The target is the ribosomal silencing factor RsfS from Alphaproteobacteria.

Target sequence: MSINTEGRKADTPGQSPVESSQPGHASTEALEELIVAALEDDKAEDIVAIDLSGKSSVTDTMIIASGRSNRHVGAIADHVIRKLKEEGHGSAKVEGLKTCDWVLIDAGDVVVHLFRPEVRDFYDLEKMWSVSPDSLS

Starting binder sequence: MSRRELFKKFEKEILKRLFERGIKGRVGARGILSLVLVQFANFLEELEERGIEYDEEEVIEKFLEAFDERLEAYIEKIKEQQ

Predicted starting complex, target first:
């Protein structure tokens, strides 16, 4: 049983013991965990992480979460941005902060969508871009 | 075609449309792309779960038709956010 998911120390002796330096692209999982932790700390709702590897040439993981209000969405976004900077990902690109109806944080390998629930539900971005299977049969 | 090639073809067509419609900034295009790719993946999984055979080019065409129809509504909403 691997304990890398619960422990701070690597369980694999072949790993570099000083790999505490800045993570590269191969550490998408660490970046995802960092972002999810920040979202949970700020009480973001309905957090979903979706693996896009093999489906996108530009992004490995998409994270979707909701905030209860424009101010809450903004606070969550600010915290995620700060955490990214602290961990060496300070070049993240951000869009939507003016209104905080839909904020996009592009950290390269990981993209974060933050919505108010009303925006998420009303536009139903999942339904907006979906196609009914019945339309093909 | 392989599943990876199918998604690359779809991704290319979506990105082409986003650029042609003048979506501001690549961050906006990446946001839409990620949502659309998830819906495309879910659609394929639903067809497979229901045992519906599909032609890959027809599925792409169907999704692109729906995407074109919905992109105008999205562009209007983005303009309101500016």
């Amino acid at each position: 049983m691997s304990i890398n998911t619960e422990g701070r120390k690597a369980d694999t002796p072949g790993q570099s013991p000083v790999e505490s330096s800045q993570p590269g692209h191969a550490s998408t999982e660490a970046l995802e965990e960092l972002i999810v932790a920040a979202l949970e700390d700020d009480k973001a709702e309905d957090i979903v992480a979706i693996d896009l590897s093999g489906k996108s040439s530009v992004t490995d993981t998409m994270i979707i979460a909701s905030g209860r209000s424009n101010r809450h969405v903004g606070a969550i976004a600010d915290h995620v941005i700060r955490k990214l900077k602290e961990e060496g990902h300070g070049s993240a690109k951000v869009e939507g902060l003016k209104t905080c109806d839909w904020v996009l944080i592009d950290a390269g390998d990981v993209v974060v969508h933050l919505f108010r629930p009303e925006v998420r539900d009303f536009y139903d971005l999942e339904k907006m871009w979906s196609v009914s299977p019945d339309s093909l049969s | 075609m392989s599943r990876r090639e199918l998604f690359k073809k779809f991704e290319k067509e979506i990105l082409k449309r986003l650029f042609e419609r003048g979506i501001k900034g690549r961050v906006g295009a990446r946001g839409i792309l990620s949502l659309v790719l998830v819906q495309f993946a879910n659609f394929l999984e639903e067809l497979e779960e229901r045992g519906i055979e599909y032609d890959e080019e027809e599925v792409i065409e169907k999704f692109l038709e729906a995407f074109d129809e919905r992109l105008e509504a999205y562009i209007e909403k983005i303009k309101e956010q500016q």

All complexes described here are computed models, and every binding outcome is predicted from them rather than measured.

The first trial puts proline in place of Ala73, a residue in the binder's third helix that only grazes target Met128. The design ranks better and becomes the baseline. Pro73 itself makes just a faint contact with target Tyr123, while contacts elsewhere shift from target Trp129 and Ser130 toward Leu125, Pro133 and Leu136. Proline often bends a helix, so the benefit may come from repositioning other residues.

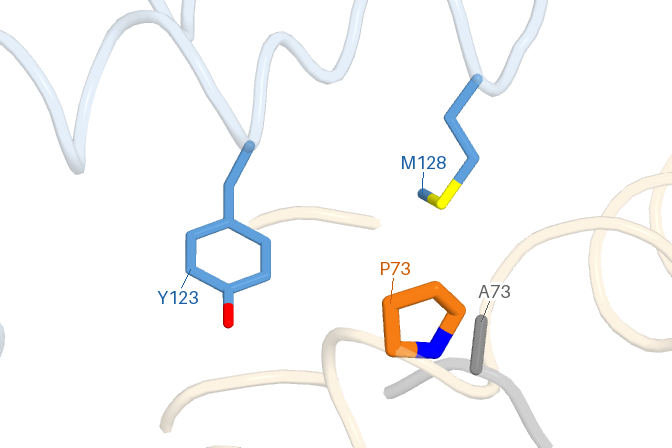
Proline in place of Ala73 near target Tyr123 and Met128, with the old side chain gray, the new one orange and target residues blue. Each close-up shows one of several predicted models, with close polar atoms joined by dashes; a bond that most other predictions lack is treated as absent in the text.

Trial 2 introduces leucine in place of Tyr74 and methionine in place of Gln81, both in helix 3. Tyr74 lies against target Trp102, Tyr123, Leu125 and Met128 and hydrogen-bonds to the Tyr123 backbone; Gln81 touches target Gly96 and bonds to the Trp102 backbone. The pair is expected to help greatly and is carried forward. Leu74 keeps the Trp102 and Tyr123 contacts, while Met81 rests on target Gly96, Trp102 and Leu104 and makes a main-chain hydrogen bond with Gly96. Methionine plausibly suits this nonpolar patch better than glutamine, though neither mutation can be credited alone.

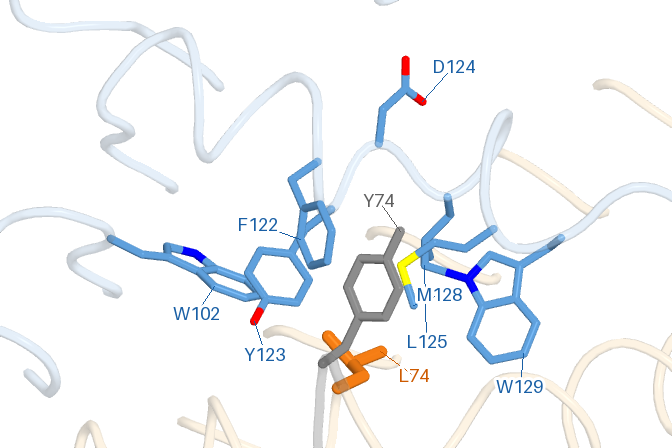
Leucine in place of Tyr74, with target Trp102, Tyr123, Leu125 and Met128.

Trial 3 combines serine in place of Arg4 in helix 1 with valine in place of Gly28 and serine in place of Asn42 in helix 2. Arg4 skims target Gly54, Gly28 skims target Glu95 and Leu104, and Asn42 hydrogen-bonds to target Thr5. The ranking hardly moves, and the baseline stays. Val28 now presses on Glu95, but neither serine holds a contact, so small gains and losses may cancel.

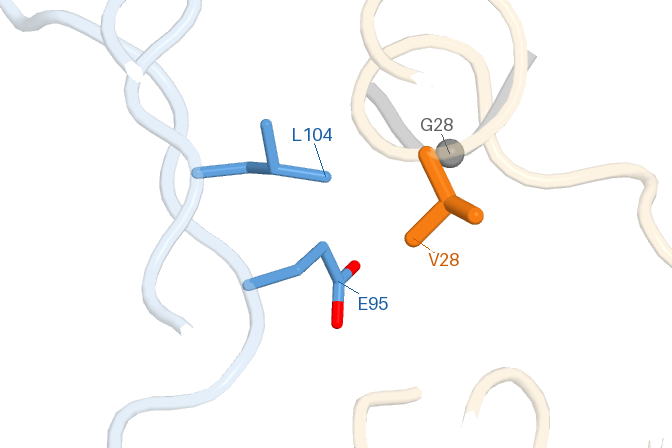
Valine in place of Gly28, beside target Glu95 and Leu104.

Trial 4 tests threonine in place of Gly25, a binder loop residue with no lasting target contact. It is expected to make little difference and is not kept. Thr25 touches and hydrogen-bonds to target Glu95, a bond that may do little more than replace one to water.

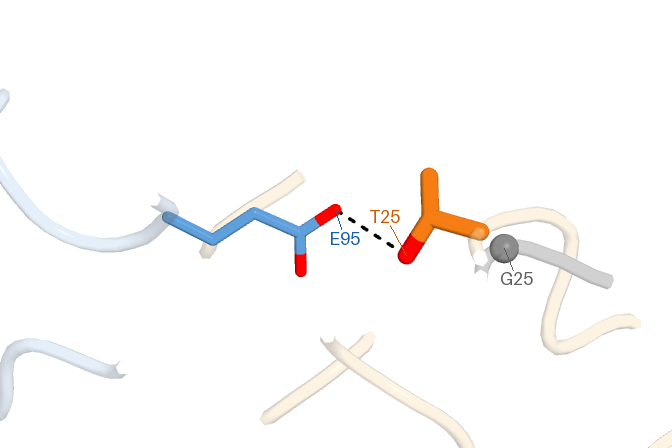
Threonine in place of Gly25, beside target Glu95.

Trial 5 puts phenylalanine in place of Ile52, a loop residue touching target Pro133. In helix 3 it adds isoleucine in place of Phe67, which touches target Trp129, and leucine in place of Met81, which spans target Gly96, Trp102 and Leu104. The design ranks about level with the baseline, which stands. The new residues keep all these partners except Leu104, suggesting that the three sites tolerate other hydrophobic shapes.

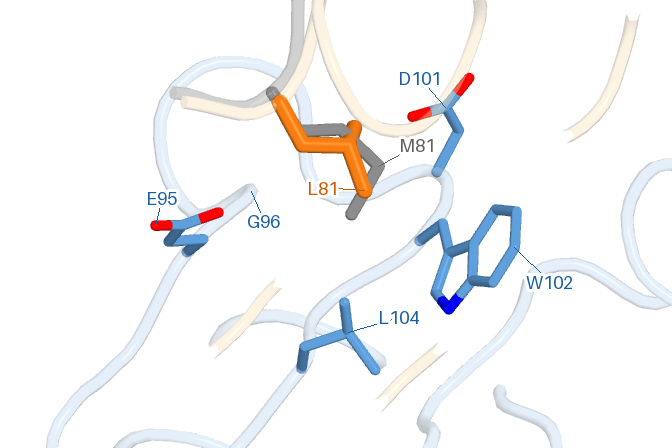
Leucine in place of Met81, with target Gly96, Trp102 and Leu104.

Trial 6 has methionine in place of Leu33 and isoleucine in place of Arg50 in helix 2, plus alanine in place of Lys62 in helix 3. Leu33 brushes target Ser56 and Val58, Arg50 leans on target Pro133, and Lys62 on target Leu136. Together they are expected to hurt badly and are dropped. All three new residues make only glancing contacts. The long arginine and lysine side chains may have been covering the target's C-terminal segment, which shorter ones struggle to reach.

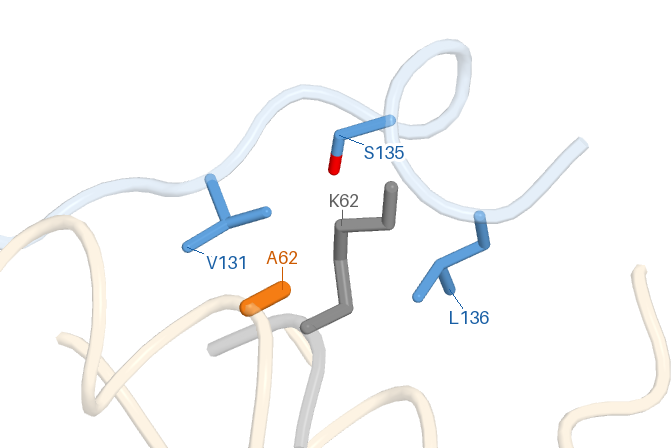
Alanine in place of Lys62, with target Val131, Ser135 and Leu136.

Trial 7 places proline in place of Ala41, where helix 2 meets target Lys55. This ranks worse and is set aside. Pro41 still touches Lys55. Binder Arg30 loses its hydrogen bond to target Thr59, but that also happens without penalty in trial 5. The contacts thus explain little; proline may strain a helix that carries much of the interface.

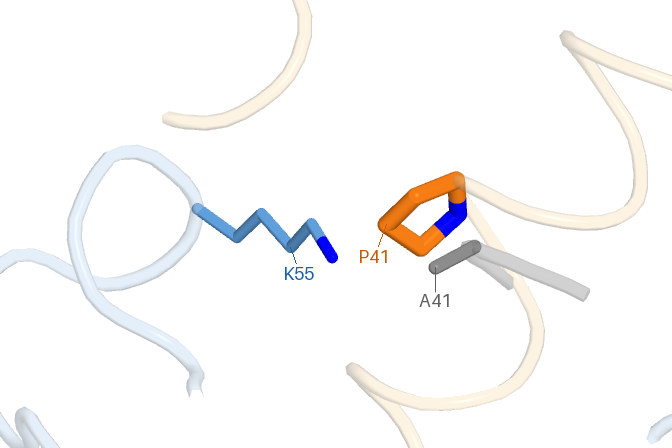
Proline in place of Ala41, beside target Lys55.

Trial 8 pairs phenylalanine in place of Leu37, which sits against target Ser56 from helix 2, with threonine in place of Glu80, which grazes target Lys98 from helix 3. The combination is expected to hurt, so the baseline holds. Phe37 adds a contact with target Lys55, Thr80 has no stable partner, and binder Gln82 loses its backbone hydrogen bond to Lys98. The ring may be too bulky, although either mutation could be responsible.

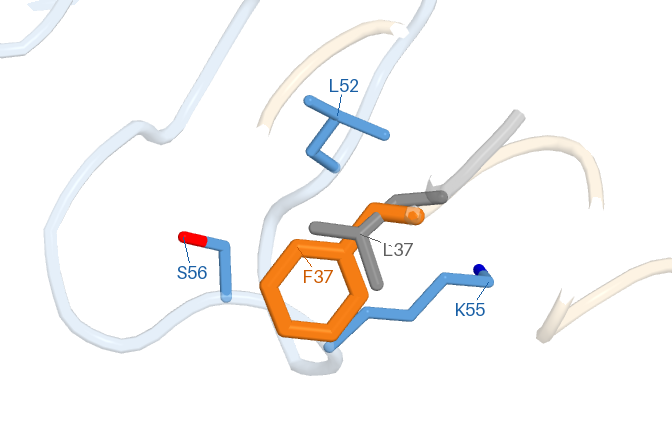
Phenylalanine in place of Leu37, with target Leu52, Lys55 and Ser56.

Trial 9 makes a single mutation opposite target Ser56, tryptophan in place of Leu37. It ranks worse and is discarded. Trp37 reaches target Leu52, Lys55 and Ser56, but binder Phe7 and Ala41 both lose Lys55. The large ring probably gains its contacts by pushing this target loop away from neighboring binder residues.

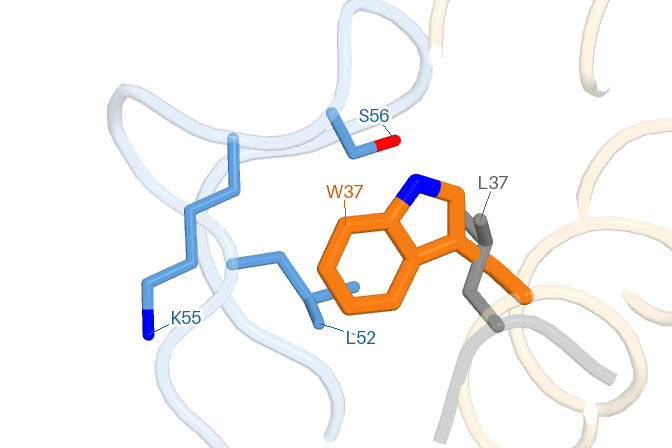
Tryptophan in place of Leu37, with target Leu52, Lys55 and Ser56.

Trial 10 alters helix 2 with tyrosine in place of Ser34 and asparagine in place of Arg50. Ser34 touches target Met62 and hydrogen-bonds to target His113, while Arg50 rests on target Pro133. The result ranks far worse, leaving the baseline unchanged. Tyr34 contacts target Leu52, Asp60, Met62 and Val111 and bonds to Asp60 instead of His113. Asn50 loses touch with the target, and binder Glu11 loses its hydrogen bonds to target Ser56 and Ser57. Crowding by the tyrosine and the lost Pro133 contact may both contribute.

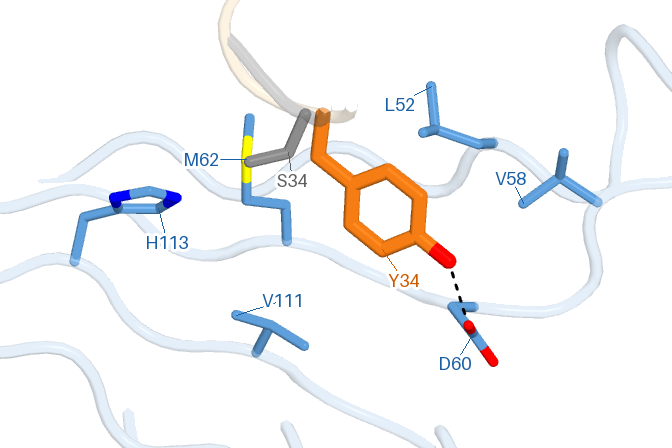
Tyrosine in place of Ser34, with target Leu52, Asp60, Met62, Val111 and His113.

Trial 11, also in helix 2, uses tyrosine in place of Leu37, next to target Ser56, and methionine in place of Leu47, next to target Pro133 and Leu136. These are expected to hurt substantially and are not retained. Met47 keeps both partners and Tyr37 extends to target Leu52 and Lys55, but binder Glu11 no longer bonds to Ser56. Every design with an aromatic residue at position 37 ranks worse, which suggests limited room there.

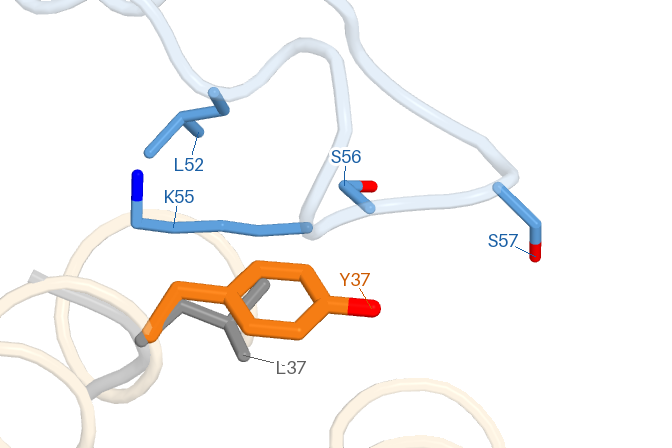
Tyrosine in place of Leu37, with target Leu52, Lys55, Ser56 and Ser57.

Trial 12 tries phenylalanine in place of Arg4, which skims target Gly54, and valine in place of Ile52, which touches target Pro133. No clear change is expected, and the baseline remains. Phe4 settles against Gly54 while Val52 loses its contact, perhaps an even trade between peripheral sites.

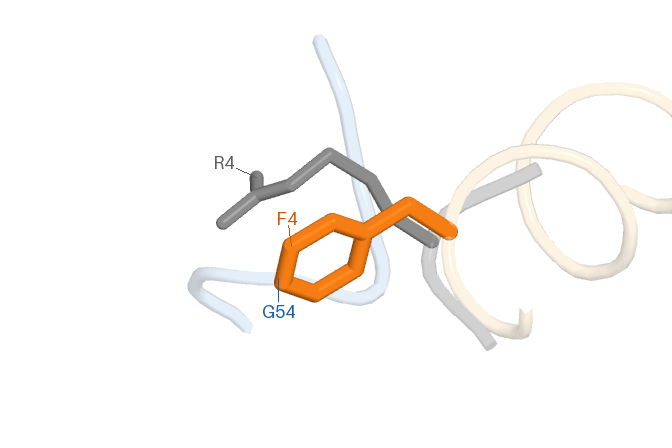
Phenylalanine in place of Arg4, beside target Gly54.

Trial 13 changes each helix, with tyrosine in place of Phe7, lysine in place of Arg30 and glutamine in place of Arg70. Phe7 lies on target Lys55. Arg30 forms a salt bridge with target Asp106 and hydrogen-bonds to target Thr59 and the backbones of Val58 and Gly108. Arg70 touches target Met128 and Trp129 and bonds to the Met128 backbone. This design ranks better and becomes the baseline. Tyr7 keeps Lys55, and Lys30 keeps the salt bridge and backbone bonds, though not the bond to Thr59. Gln70 stays on Trp129 and bonds to the backbone of target Ser130, while binder Glu58 gains target Ser137. A better fit along the target's C-terminal segment is one possible reason, but the three effects cannot be separated.

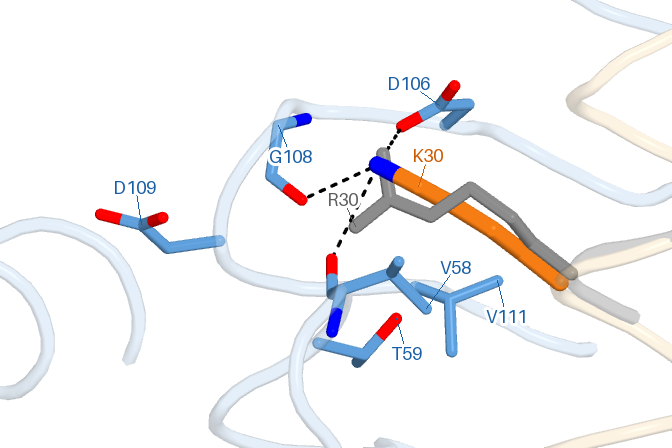
Lysine in place of Arg30, with target Val58, Thr59, Asp106 and Gly108.

Trial 14 gives helix 3 alanine in place of Val59, arginine in place of Gln70 and asparagine in place of Met81. Val59 touches target Leu136, Gln70 engages target Trp129 and Ser130, and Met81 covers target Gly96, Trp102 and Leu104. The set is expected to hurt and is dropped. Ala59 scarcely reaches Leu136, and Arg70 lacks the Ser130 bond. Asn81 bonds to the Trp102 backbone but no longer packs against Trp102 or Leu104. Reduced hydrophobic contact is a likely contributor.

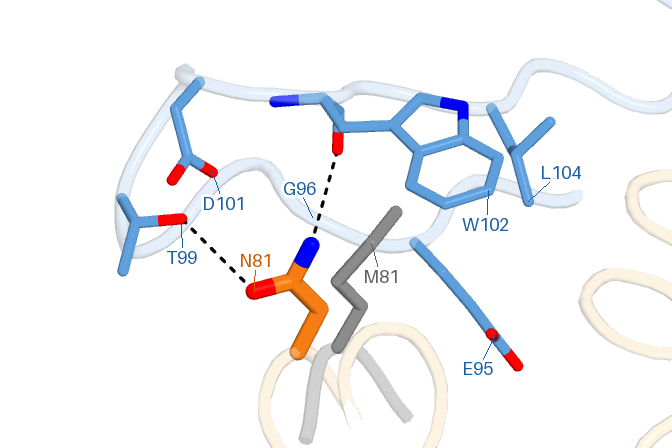
Asparagine in place of Met81, with target Gly96, Trp102 and Leu104.

Trial 15 combines glutamate in place of Phe67, now only grazing target Trp129, with arginine in place of Gln70 and glutamine in place of Met81, whose contacts are as just described. It ranks worse than the baseline, which is kept. Glu67 hydrogen-bonds to target Tyr123 and Ser130, and Arg70 to the backbones of target Asp124 and Met128. However, Gln81 retains only target Gly96, and binder Leu35 and Val36 lose target Trp102 and Trp129, respectively. The new polar bonds apparently do not repay the disturbed nonpolar packing.

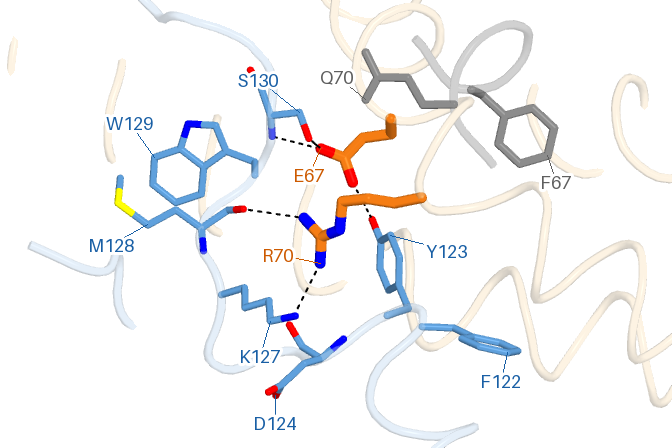
Arginine in place of Gln70 and glutamate in place of Phe67, with the old binder overlaid on the new pose near target Tyr123, Asp124, Met128, Trp129 and Ser130.

Trial 16 introduces glutamate in place of Arg26 and glycine in place of Gln39 in helix 2, along with glutamate in place of Phe67. Arg26 forms a salt bridge with target Asp106, Gln39 lies against target Leu125, Glu126 and Trp129, and Phe67 brushes Trp129. The design ranks far worse and is discarded. Glu26 pairs with target Lys93 but sits near the negative Asp106, Gly39 retains only faint contacts, and Glu67 has no steady partner. Charge repulsion, lost packing and glycine's low helix propensity could all play a part.

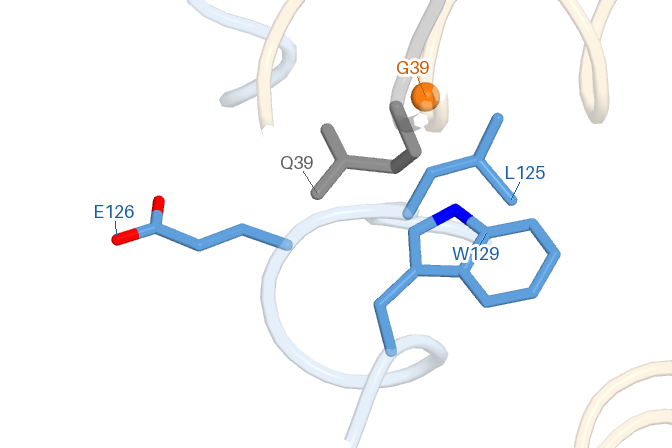
Glycine in place of Gln39, with target Leu125, Glu126 and Trp129.

Trial 17 has glutamate in place of Phe67, at the edge of target Trp129, and valine in place of Ile75, a helix 3 residue with no lasting target contact. The pair is expected to hurt and is not adopted. Glu67 touches target Met128, Val75 stays out of contact, and binder Gln39 shifts from target Leu125 and Glu126 to Met128. All designs carrying Glu67 rank worse, so a charge may be unwelcome beside these nonpolar residues, although it is never tested alone.

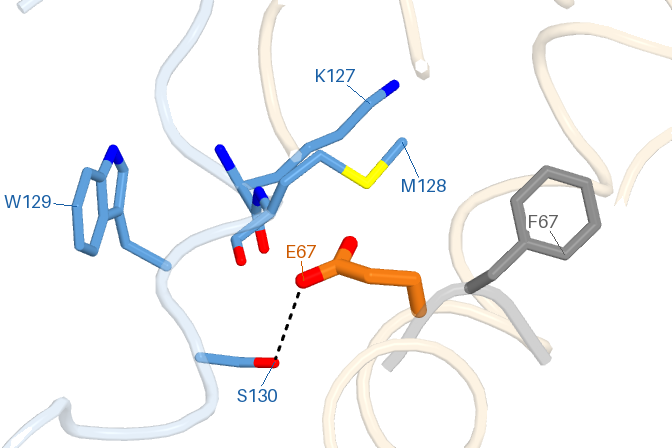
Glutamate in place of Phe67, with target Met128, Trp129 and Ser130.

Trial 18 puts tyrosine in place of Gly31 in helix 2, with tryptophan in place of Phe63 and glutamine in place of Lys77 in helix 3. Gly31 lightly contacts target Leu104, Val111 and His113, and Phe63 rests on target Trp129 and Val131. Lys77 touches target Trp102 and Tyr123 and forms a salt bridge with Asp101. This ranks far worse, and the baseline stands. Tyr31 meets target Trp102, His113 and Phe115, Trp63 keeps the same partners, and Gln77 bonds to Tyr123 but loses Asp101 and Trp102. Binder Ser34 loses its His113 bond, and binder Leu35 loses target Met62 and Trp102. The tyrosine may displace these neighbors, with the missing salt bridge adding to the cost.

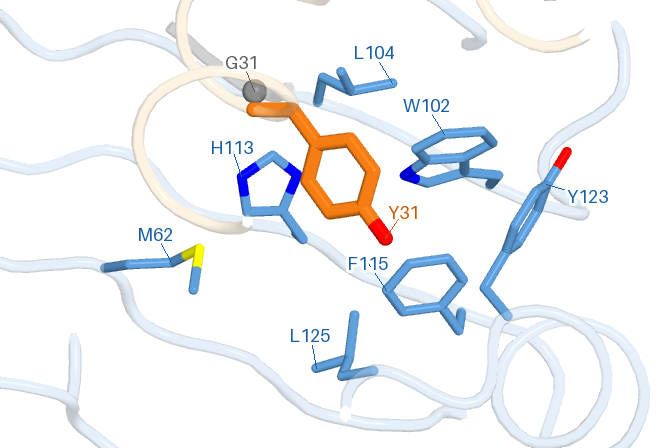
Tyrosine in place of Gly31, with target Met62, Trp102, Leu104, His113 and Phe115.

The best design overall comes from trial 13. It carries Tyr7, Lys30, Gln70, Pro73, Leu74 and Met81, ranks far better than the starting binder, and has a confidently predicted interface.

Final binder sequence: MSRRELYKKFEKEILKRLFERGIKGRVGAKGILSLVLVQFANFLEELEERGIEYDEEEVIEKFLEAFDEQLEPLIEKIKEMQ

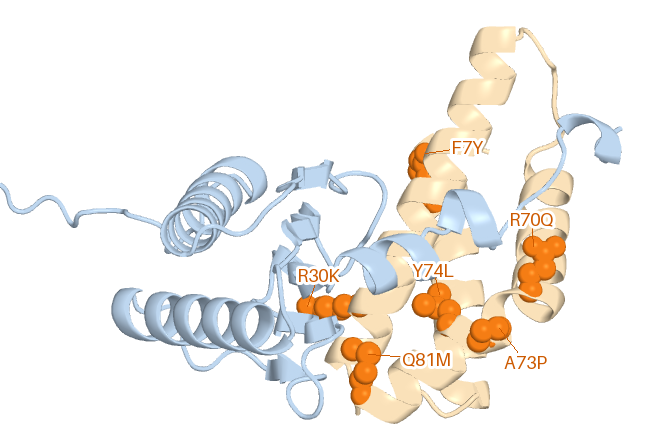
The final complex, with the target pale blue, the binder pale orange and side chains that differ from the start as orange spheres.

The predictions favor a binder whose second helix fits closely against RsfS. Hydrophobic Val27, Leu35 and Val38 cover target Leu104, Trp102, Met62 and Ile50, while Gln39 lies against target Leu125, Glu126 and Trp129. Positive side chains at binder positions 26, 30 and 77 pair with target Asp106 and Asp101, and binder Glu11 hydrogen-bonds to target Ser56 and Ser57. In helix 3, the favored design has proline at 73, nonpolar residues at 74 and 81 around target Trp102, and glutamine at 70 beside target Ser130. The target's stretch from Trp129 to Leu136 is best met by hydrophobic or long side chains, such as binder Phe43, Leu47, Arg50 and Phe63.

The predictions disfavor aromatic rings at binder position 37 and proline at 41. On the evidence of combined mutations, they also argue against bulky residues at 31 and 34, negative charge at 26 and 67, polar amides at 81, and shortened side chains at 39, 50 and 62. Added contacts are not expected to help when they displace those that neighboring residues already make.